Changing an antibody Fv against a putative pre-16S rRNA nuclease

A loop tryptophan is the most distinctive residue of this site on the target, a putative pre-16S rRNA nuclease. All structures and binding outcomes here are a model's in silico predictions, not measurements.

Target sequence: MRIMGLDVGTKTIGVALSDPLGWTAQGLTTIRRRNLAADLAALKELVRRYGVEELVVGLPRNMNGSLGPQAEAVRAFARHLQAEVGLPVHFFDERLTTVAAGRVLLEADLSRRRRRQVIDQVAATYILQGYLDRLGQNGV

Starting Fv: VH: QVQLVQSGAEVKKPGSSVKVSCKASGYTFTNSVISWVRQAPGQGLEWIGGINPSSGRANYNAKFQGRVTITVDKSTTTAYMELSSLRSEDTAVYFCARGFLIQFGLAMGVWGQGTTVTVSS VL: DIQMTQSPSSLSASVGDRVTITCKASQSSPNYLAWYQQKPGKAPKFLIYANSKRASGVPDRFSGSGSGTDFTLTISSLQPEDFATYFCQQSSSNQITFGQGTKLEIK

A model of the two together, with the target as the first chain:
Amino acid sequence: MRIMGLDVGTKTIGVALSDPLGWTAQGLTTIRRRNLAADLAALKELVRRYGVEELVVGLPRNMNGSLGPQAEAVRAFARHLQAEVGLPVHFFDERLTTVAAGRVLLEADLSRRRRRQVIDQVAATYILQGYLDRLGQNGV
Amino acid sequence: QVQLVQSGAEVKKPGSSVKVSCKASGYTFTNSVISWVRQAPGQGLEWIGGINPSSGRANYNAKFQGRVTITVDKSTTTAYMELSSLRSEDTAVYFCARGFLIQFGLAMGVWGQGTTVTVSS
Amino acid sequence: DIQMTQSPSSLSASVGDRVTITCKASQSSPNYLAWYQQKPGKAPKFLIYANSKRASGVPDRFSGSGSGTDFTLTISSLQPEDFATYFCQQSSSNQITFGQGTKLEIK
């Protein structure tokens, strides 16, 4: 199952893809946000091109578990996205990725030459990898 | 020096089961998937299934669903493939391979030496 | 399921020849094709990933190309060690599928 992970920000959307069997995640691209219609069209094209069957969207909760304005905006975007692509859209709590993101960003930062090229996608990769790992803990 | 070392050849009767082991070394075991592929005599390669050792989640070729179980033991960095209800057409060389996600494709970069399983009465 | 059909199934060639092996998918798929070399009695050896990228240590005479449904492995100047069976592999649609193989023999 090819799964797409999304980090929906205010100015950009980070995009990651899984392998075809849904085991591991890798960064794909970053979309510069323009307007709702253009953003959805860009994502729909990636869904079609890569044969995506499911989406997971990071949900930025406060550390106390409450939803802030950004989380509510992300949920609204996800409703439009599901309507546009007709695929299952799941949320993944971004609090579970914050500590892991710190460690992997330090390793990527050691590369230095590629730092800017990958930073926009790193959050999406962690969201998707966290989701994939949770599926394994809940089943075979 | 990445290595996958498989258990020895097996001769089995129809209706029995076989469990092949694949010991991994030279890399962090949980960083890569393990795939299982077989090759009948004079035939091509056939994917059986695979497992992500990090999550323990296995996927199977639908042809083998219900007859195959793929597992890992993280403490010994060993993957296992068990095939049940053996038939003569299951006679093959069984390979394990380290799978890589490379630009969103899955490829098998390092292969074990193979384990010959012969099913005969 | 995506079927992978290789052609030719076998091929005779001489050292120094340019050889082309094709692999056709039954459906258009993302461009994530791999190629393997296998010698008799040995495990397959990884050659090409992502349609066209050489694995570490693979000589420059091996090249891959193609997209969609049609993919090609080319050996630009055949060497004695290149006589083997070659397999393509796709990894999309919840499946890993190999082509039937192309046996490359010395003429």

Binder residues are marked VH or VL and numbered sequentially along each chain, not by an antibody scheme. At the start, VH V33, N52, N59 and L106 surround target W23, while VH F104 lies against target L17 and Q26 to L28.

What happens with G to E at VH position 50, R to W at VH 57 and Y to R at VL 32?

Prediction: The calculation strongly disfavors this variant and cannot place it reliably. Originally, VH G50 grazes target W23, VH R57 hydrogen-bonds to target G22 and W23, and VL Y32 rests on target Y50. Crowding near the tryptophan is plausible, but no single change can be blamed.

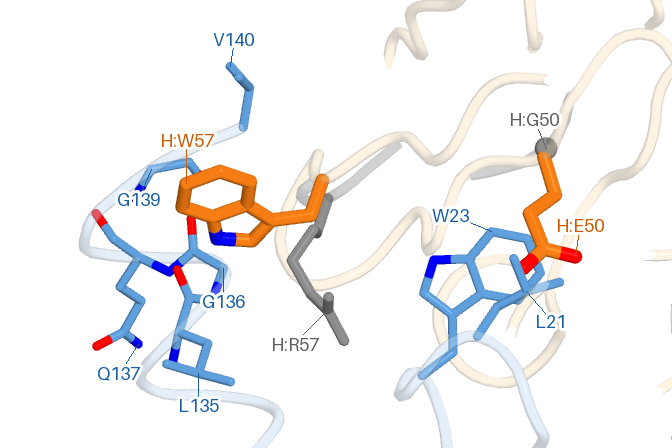
VH R57W and G50E are laid onto the earlier pose near target L21, W23 and L135, with old side chains gray, new ones orange and target residues blue. Throughout, dashed lines are the polar contacts of just the one model drawn; the description keeps to bonds found in a majority of the models.

What about R to K at VH position 57 alone?

Prediction: Predicted affinity increases, and this becomes the running best. Lysine keeps both hydrogen bonds and lies against target W23 instead of L135 and G136, so its slimmer tip may suit the loop. Elsewhere, VL Y32 and S91 gain hydrogen bonds while VH N52 and Q103 lose theirs.

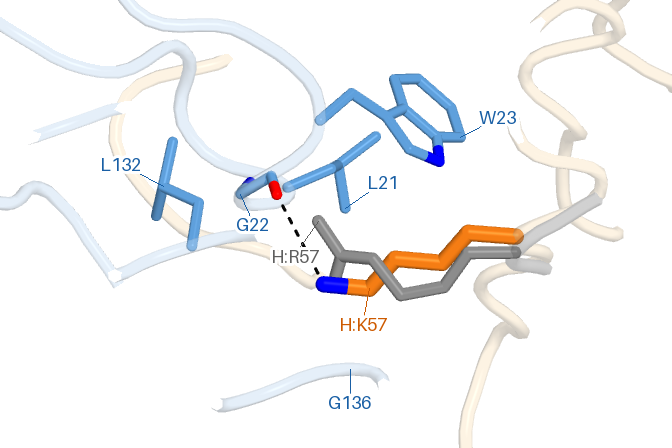
VH R57K is shown near target G22 and W23, with the old binder laid onto the new pose.

How does L to D at VH position 101 fare?

Prediction: It is expected to reduce affinity sharply. Leucine touches target D19, W23 and T24, whereas aspartate yields no dependable pose. It probably sacrifices nonpolar packing and is repelled by target D19.

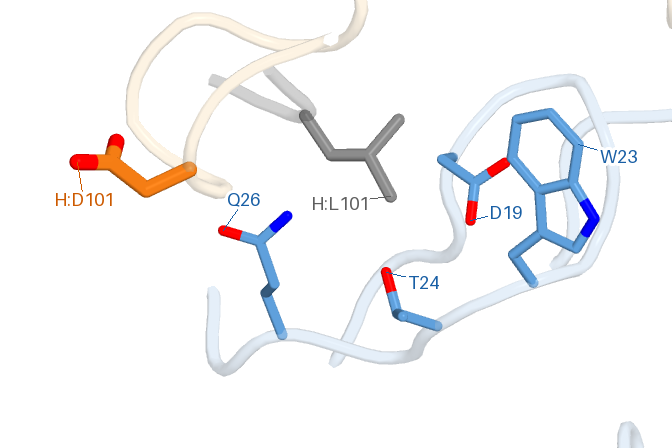
VH L101D is laid onto the earlier pose beside target D19, W23 and T24.

What follows from I to R at VH position 51 with Y to M at VL 32?

Prediction: The pair is predicted to impair binding. Either residue at VH 51 only brushes target W23. VL Y32 contacts target R2 and Y50, but methionine finds no lasting partner, and the binder shifts. Losing the tyrosine is the likelier cause, though it is not isolated.

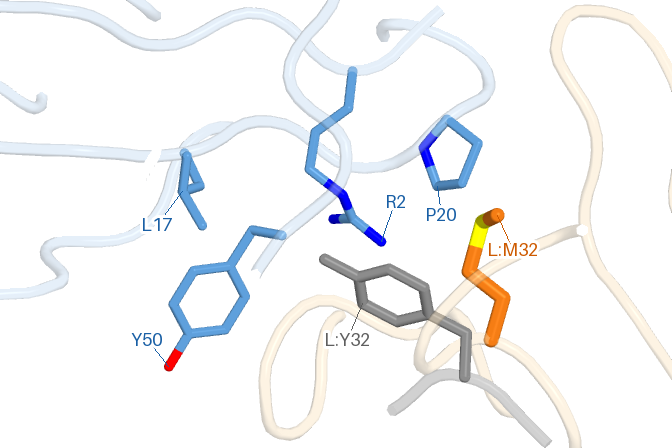
VL Y32M is shown with target R2 and Y50.

And F to Y at VH position 104, with S to D at VL 91 and Q to T at VL 95?

Prediction: Predicted affinity decreases steeply. In the running best, the backbones of VH F104 and VL S91 hydrogen-bond to target R2, and VL Q95 makes no consistent contact. The variant has no trustworthy pose, so contacts cannot explain the loss.

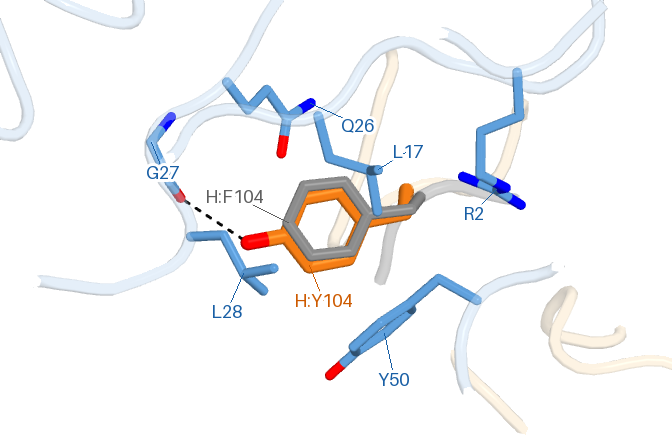
VH F104Y is shown with target R2, L17 and L28.

What does N to Y at VH position 52 do?

Prediction: It is predicted to be deleterious. The ring keeps contact with target W23 and reaches T24, but VH K57 loses its bond to target G22 and VH L101 leaves the tryptophan. The extra bulk may unsettle its neighbors, outweighing new hydrogen bonds at VL N94.

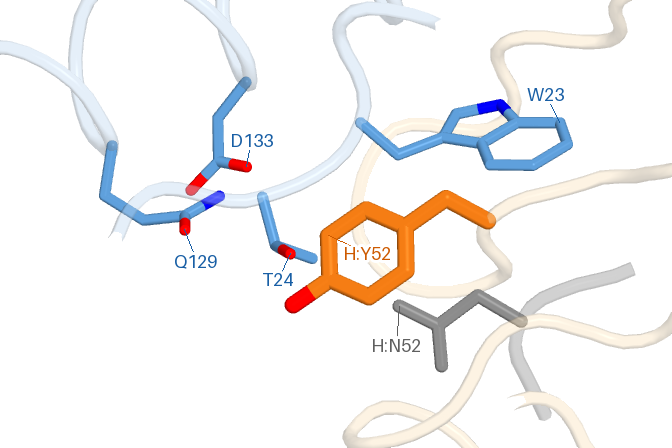
VH N52Y is shown beside target W23 and T24.

How does F to Y at VH position 104 fare by itself?

Prediction: The calculation disfavors it. Tyrosine retains the ring's packing and adds a hydrogen bond to the target G27 backbone, while VH K57 loses its bond to target G22. Stripping water from a hydroxyl near target L17 and L28 may cost more than the new bond repays.

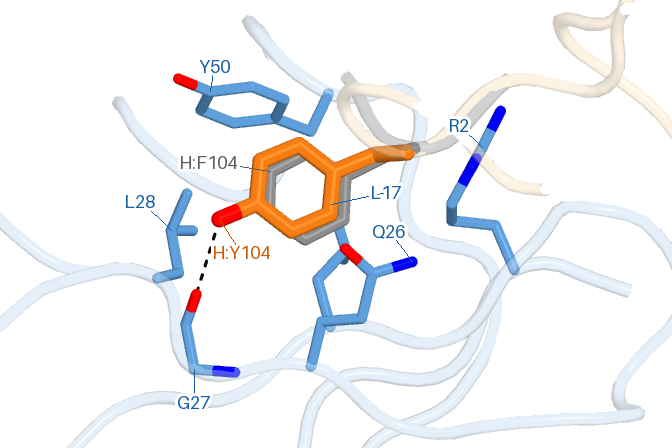
VH F104Y is shown among target L17, Q26, G27 and L28.

What about V to L at VH position 33 with L to I at VH 101?

Prediction: Together they are expected to enhance affinity, and both join VH K57 in the running best. VH L33 still meets target W23, perhaps more snugly. VH I101 keeps contact with target D19 and a backbone bond to Q26, but gives up W23 and T24. Target L21 gains contacts with VH K57 and VL N94. Neither change can be credited alone.

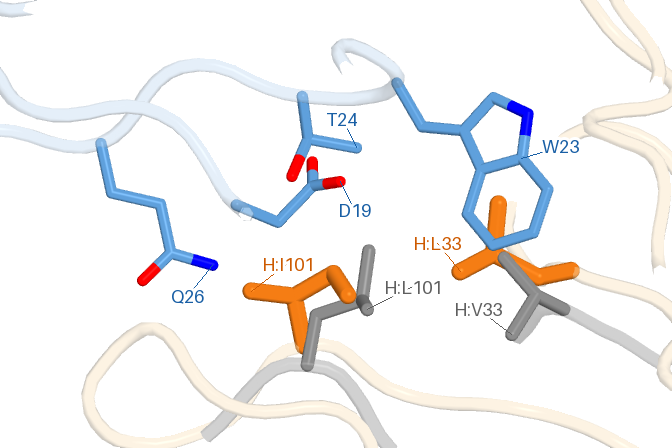
VH L101I and V33L are shown with target D19, W23 and Q26.

What is the effect of I to D at VH position 101?

Prediction: It is predicted to be highly deleterious. Isoleucine rests against target D19, and with aspartate no reliable pose emerges, again suggesting repulsion between like charges.

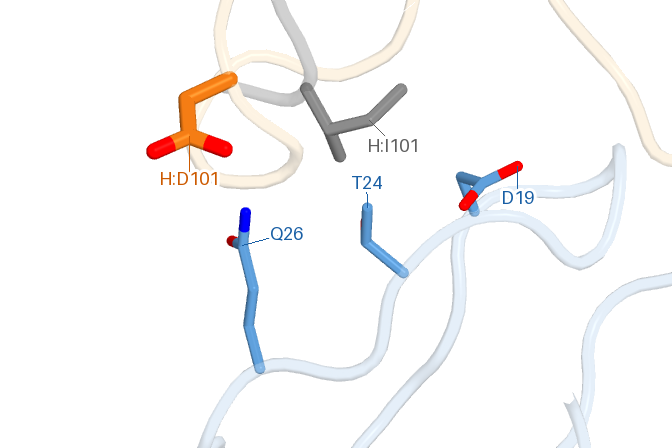
VH I101D is laid onto the earlier pose near target D19, T24 and Q26.

What if F to Y at VH position 104 accompanies N to Y at VL 31?

Prediction: Predicted affinity decreases greatly. Beforehand, VH F104 sits on target L17, Q26 and L28, and VL N31 only skims target R49. Afterward the placement is uncertain, leaving each tyrosine's share of the loss unknown.

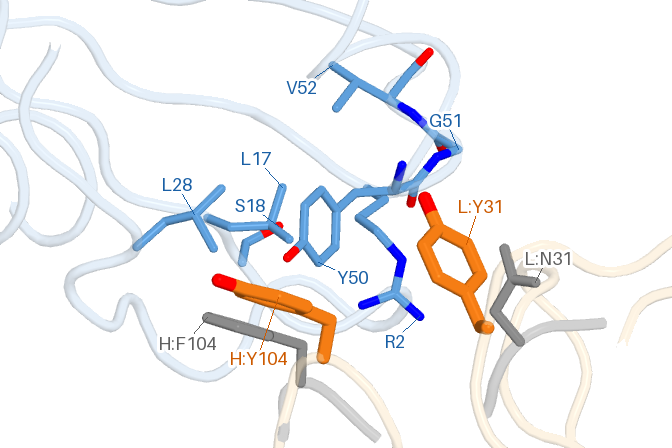
VH F104Y and VL N31Y are laid onto the earlier pose near target R2, L17 and Y50.

How about I to L at VH position 101, F to Y at VH 104 and K to N at VL 53?

Prediction: This set is predicted to impair binding severely. VH Y104 again bonds to target G27, but VH 101 loses its backbone bond to target Q26. The binder shifts, and VH K57 and N59 lose their bonds to target L21, which may explain the drop. VL 53 has no stable contact either way.

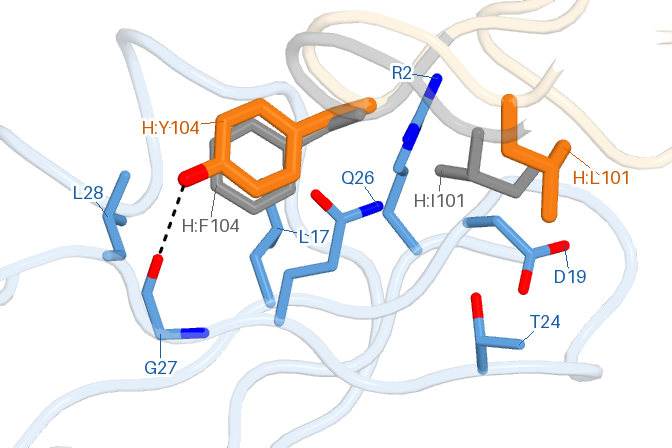
VH F104Y and I101L are shown with target D19, Q26 and G27.

What comes of pairing I to D at VH position 101 with F to Y at VH 104?

Prediction: The pair is strongly disfavored by the calculation. It alters the side chains lying on target D19 and L17, respectively, and gives no credible pose. The aspartate alone has a similar effect, so it may suffice.

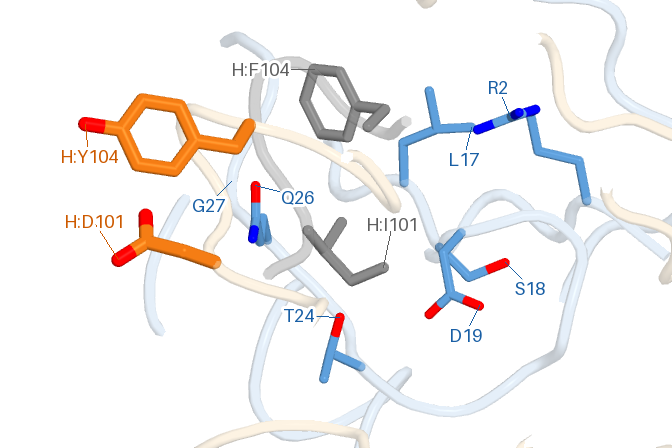
VH F104Y and I101D are laid onto the earlier pose near target L17, D19 and Q26.

What happens with F to L at VH position 100, G to D at VH 105 and Q to T at VL 95?

Prediction: The combination is predicted to improve binding, and all three enter the running best. None of the old residues touches the target consistently. Now VH D105 forms a salt bridge with target R2, VL T95 grazes target L21, and VH L100 remains unengaged. VH L106 gains packing on target D19 and P20, although VH K57 and I101 each lose a hydrogen bond. The charge pair is a plausible cause, but is not tested alone.

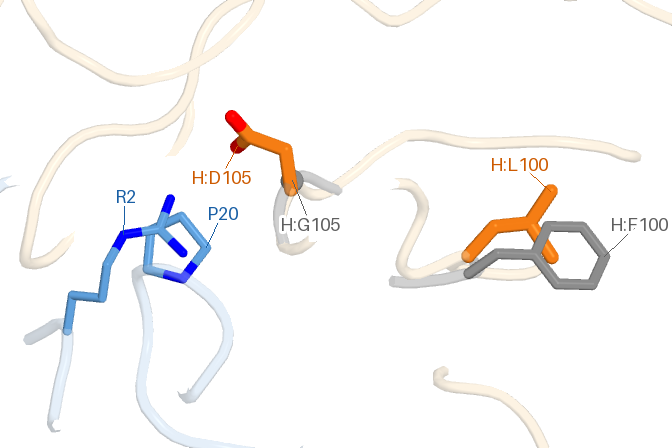
VH G105D and F100L are shown with target R2 and P20.

In this setting, what does I to D at VH position 101 do?

Prediction: It is expected to reduce affinity substantially. Isoleucine lies against target D19 and T24, but aspartate holds no contact, and VH K57 and N59 lose hydrogen bonds along target L21 to W23. Repulsion from target D19 may loosen the hold on that whole loop.

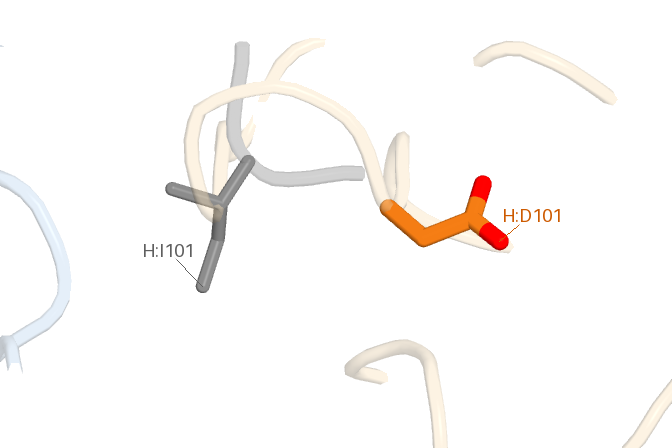
VH I101D is shown with the old binder laid onto the new pose and no target residue close enough to draw.

The best design overall carries VH V33L, R57K, F100L, L101I and G105D with VL Q95T, and is predicted to bind far better than the start.

Final Fv: VH: QVQLVQSGAEVKKPGSSVKVSCKASGYTFTNSLISWVRQAPGQGLEWIGGINPSSGKANYNAKFQGRVTITVDKSTTTAYMELSSLRSEDTAVYFCARGLIIQFDLAMGVWGQGTTVTVSS VL: DIQMTQSPSSLSASVGDRVTITCKASQSSPNYLAWYQQKPGKAPKFLIYANSKRASGVPDRFSGSGSGTDFTLTISSLQPEDFATYFCQQSSSNTITFGQGTKLEIK

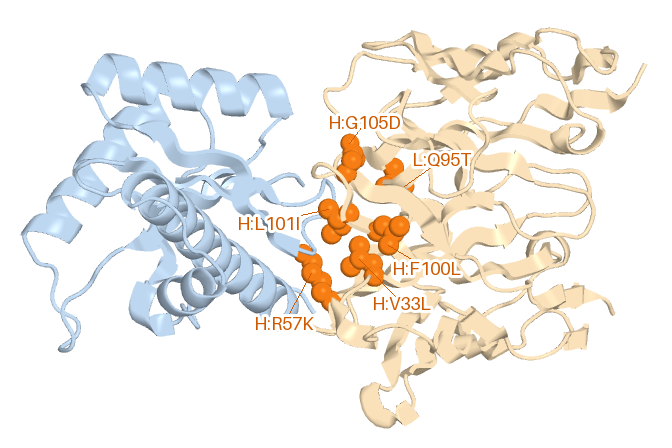
The final complex shows the target in pale blue and the binder in pale orange, with changed side chains as orange spheres.

What does this target want from a binder?

The predictions favor enclosing target W23 with leucines at VH 33 and 106, while VH N52, K57 and N59 hydrogen-bond to the loop's backbone. They favor an aliphatic side chain at VH 101 and phenylalanine at VH 104, against target L17 and L28. An acid at VH 105, facing target R2, also appears suitable, though the evidence comes from a combined change.

They disfavor aspartate at VH 101, tyrosine at VH 52 or 104, and possibly the loss of VL Y32. An added contact is no assurance of a predicted gain, especially when hydrogen bonds to the tryptophan's loop are lost in exchange.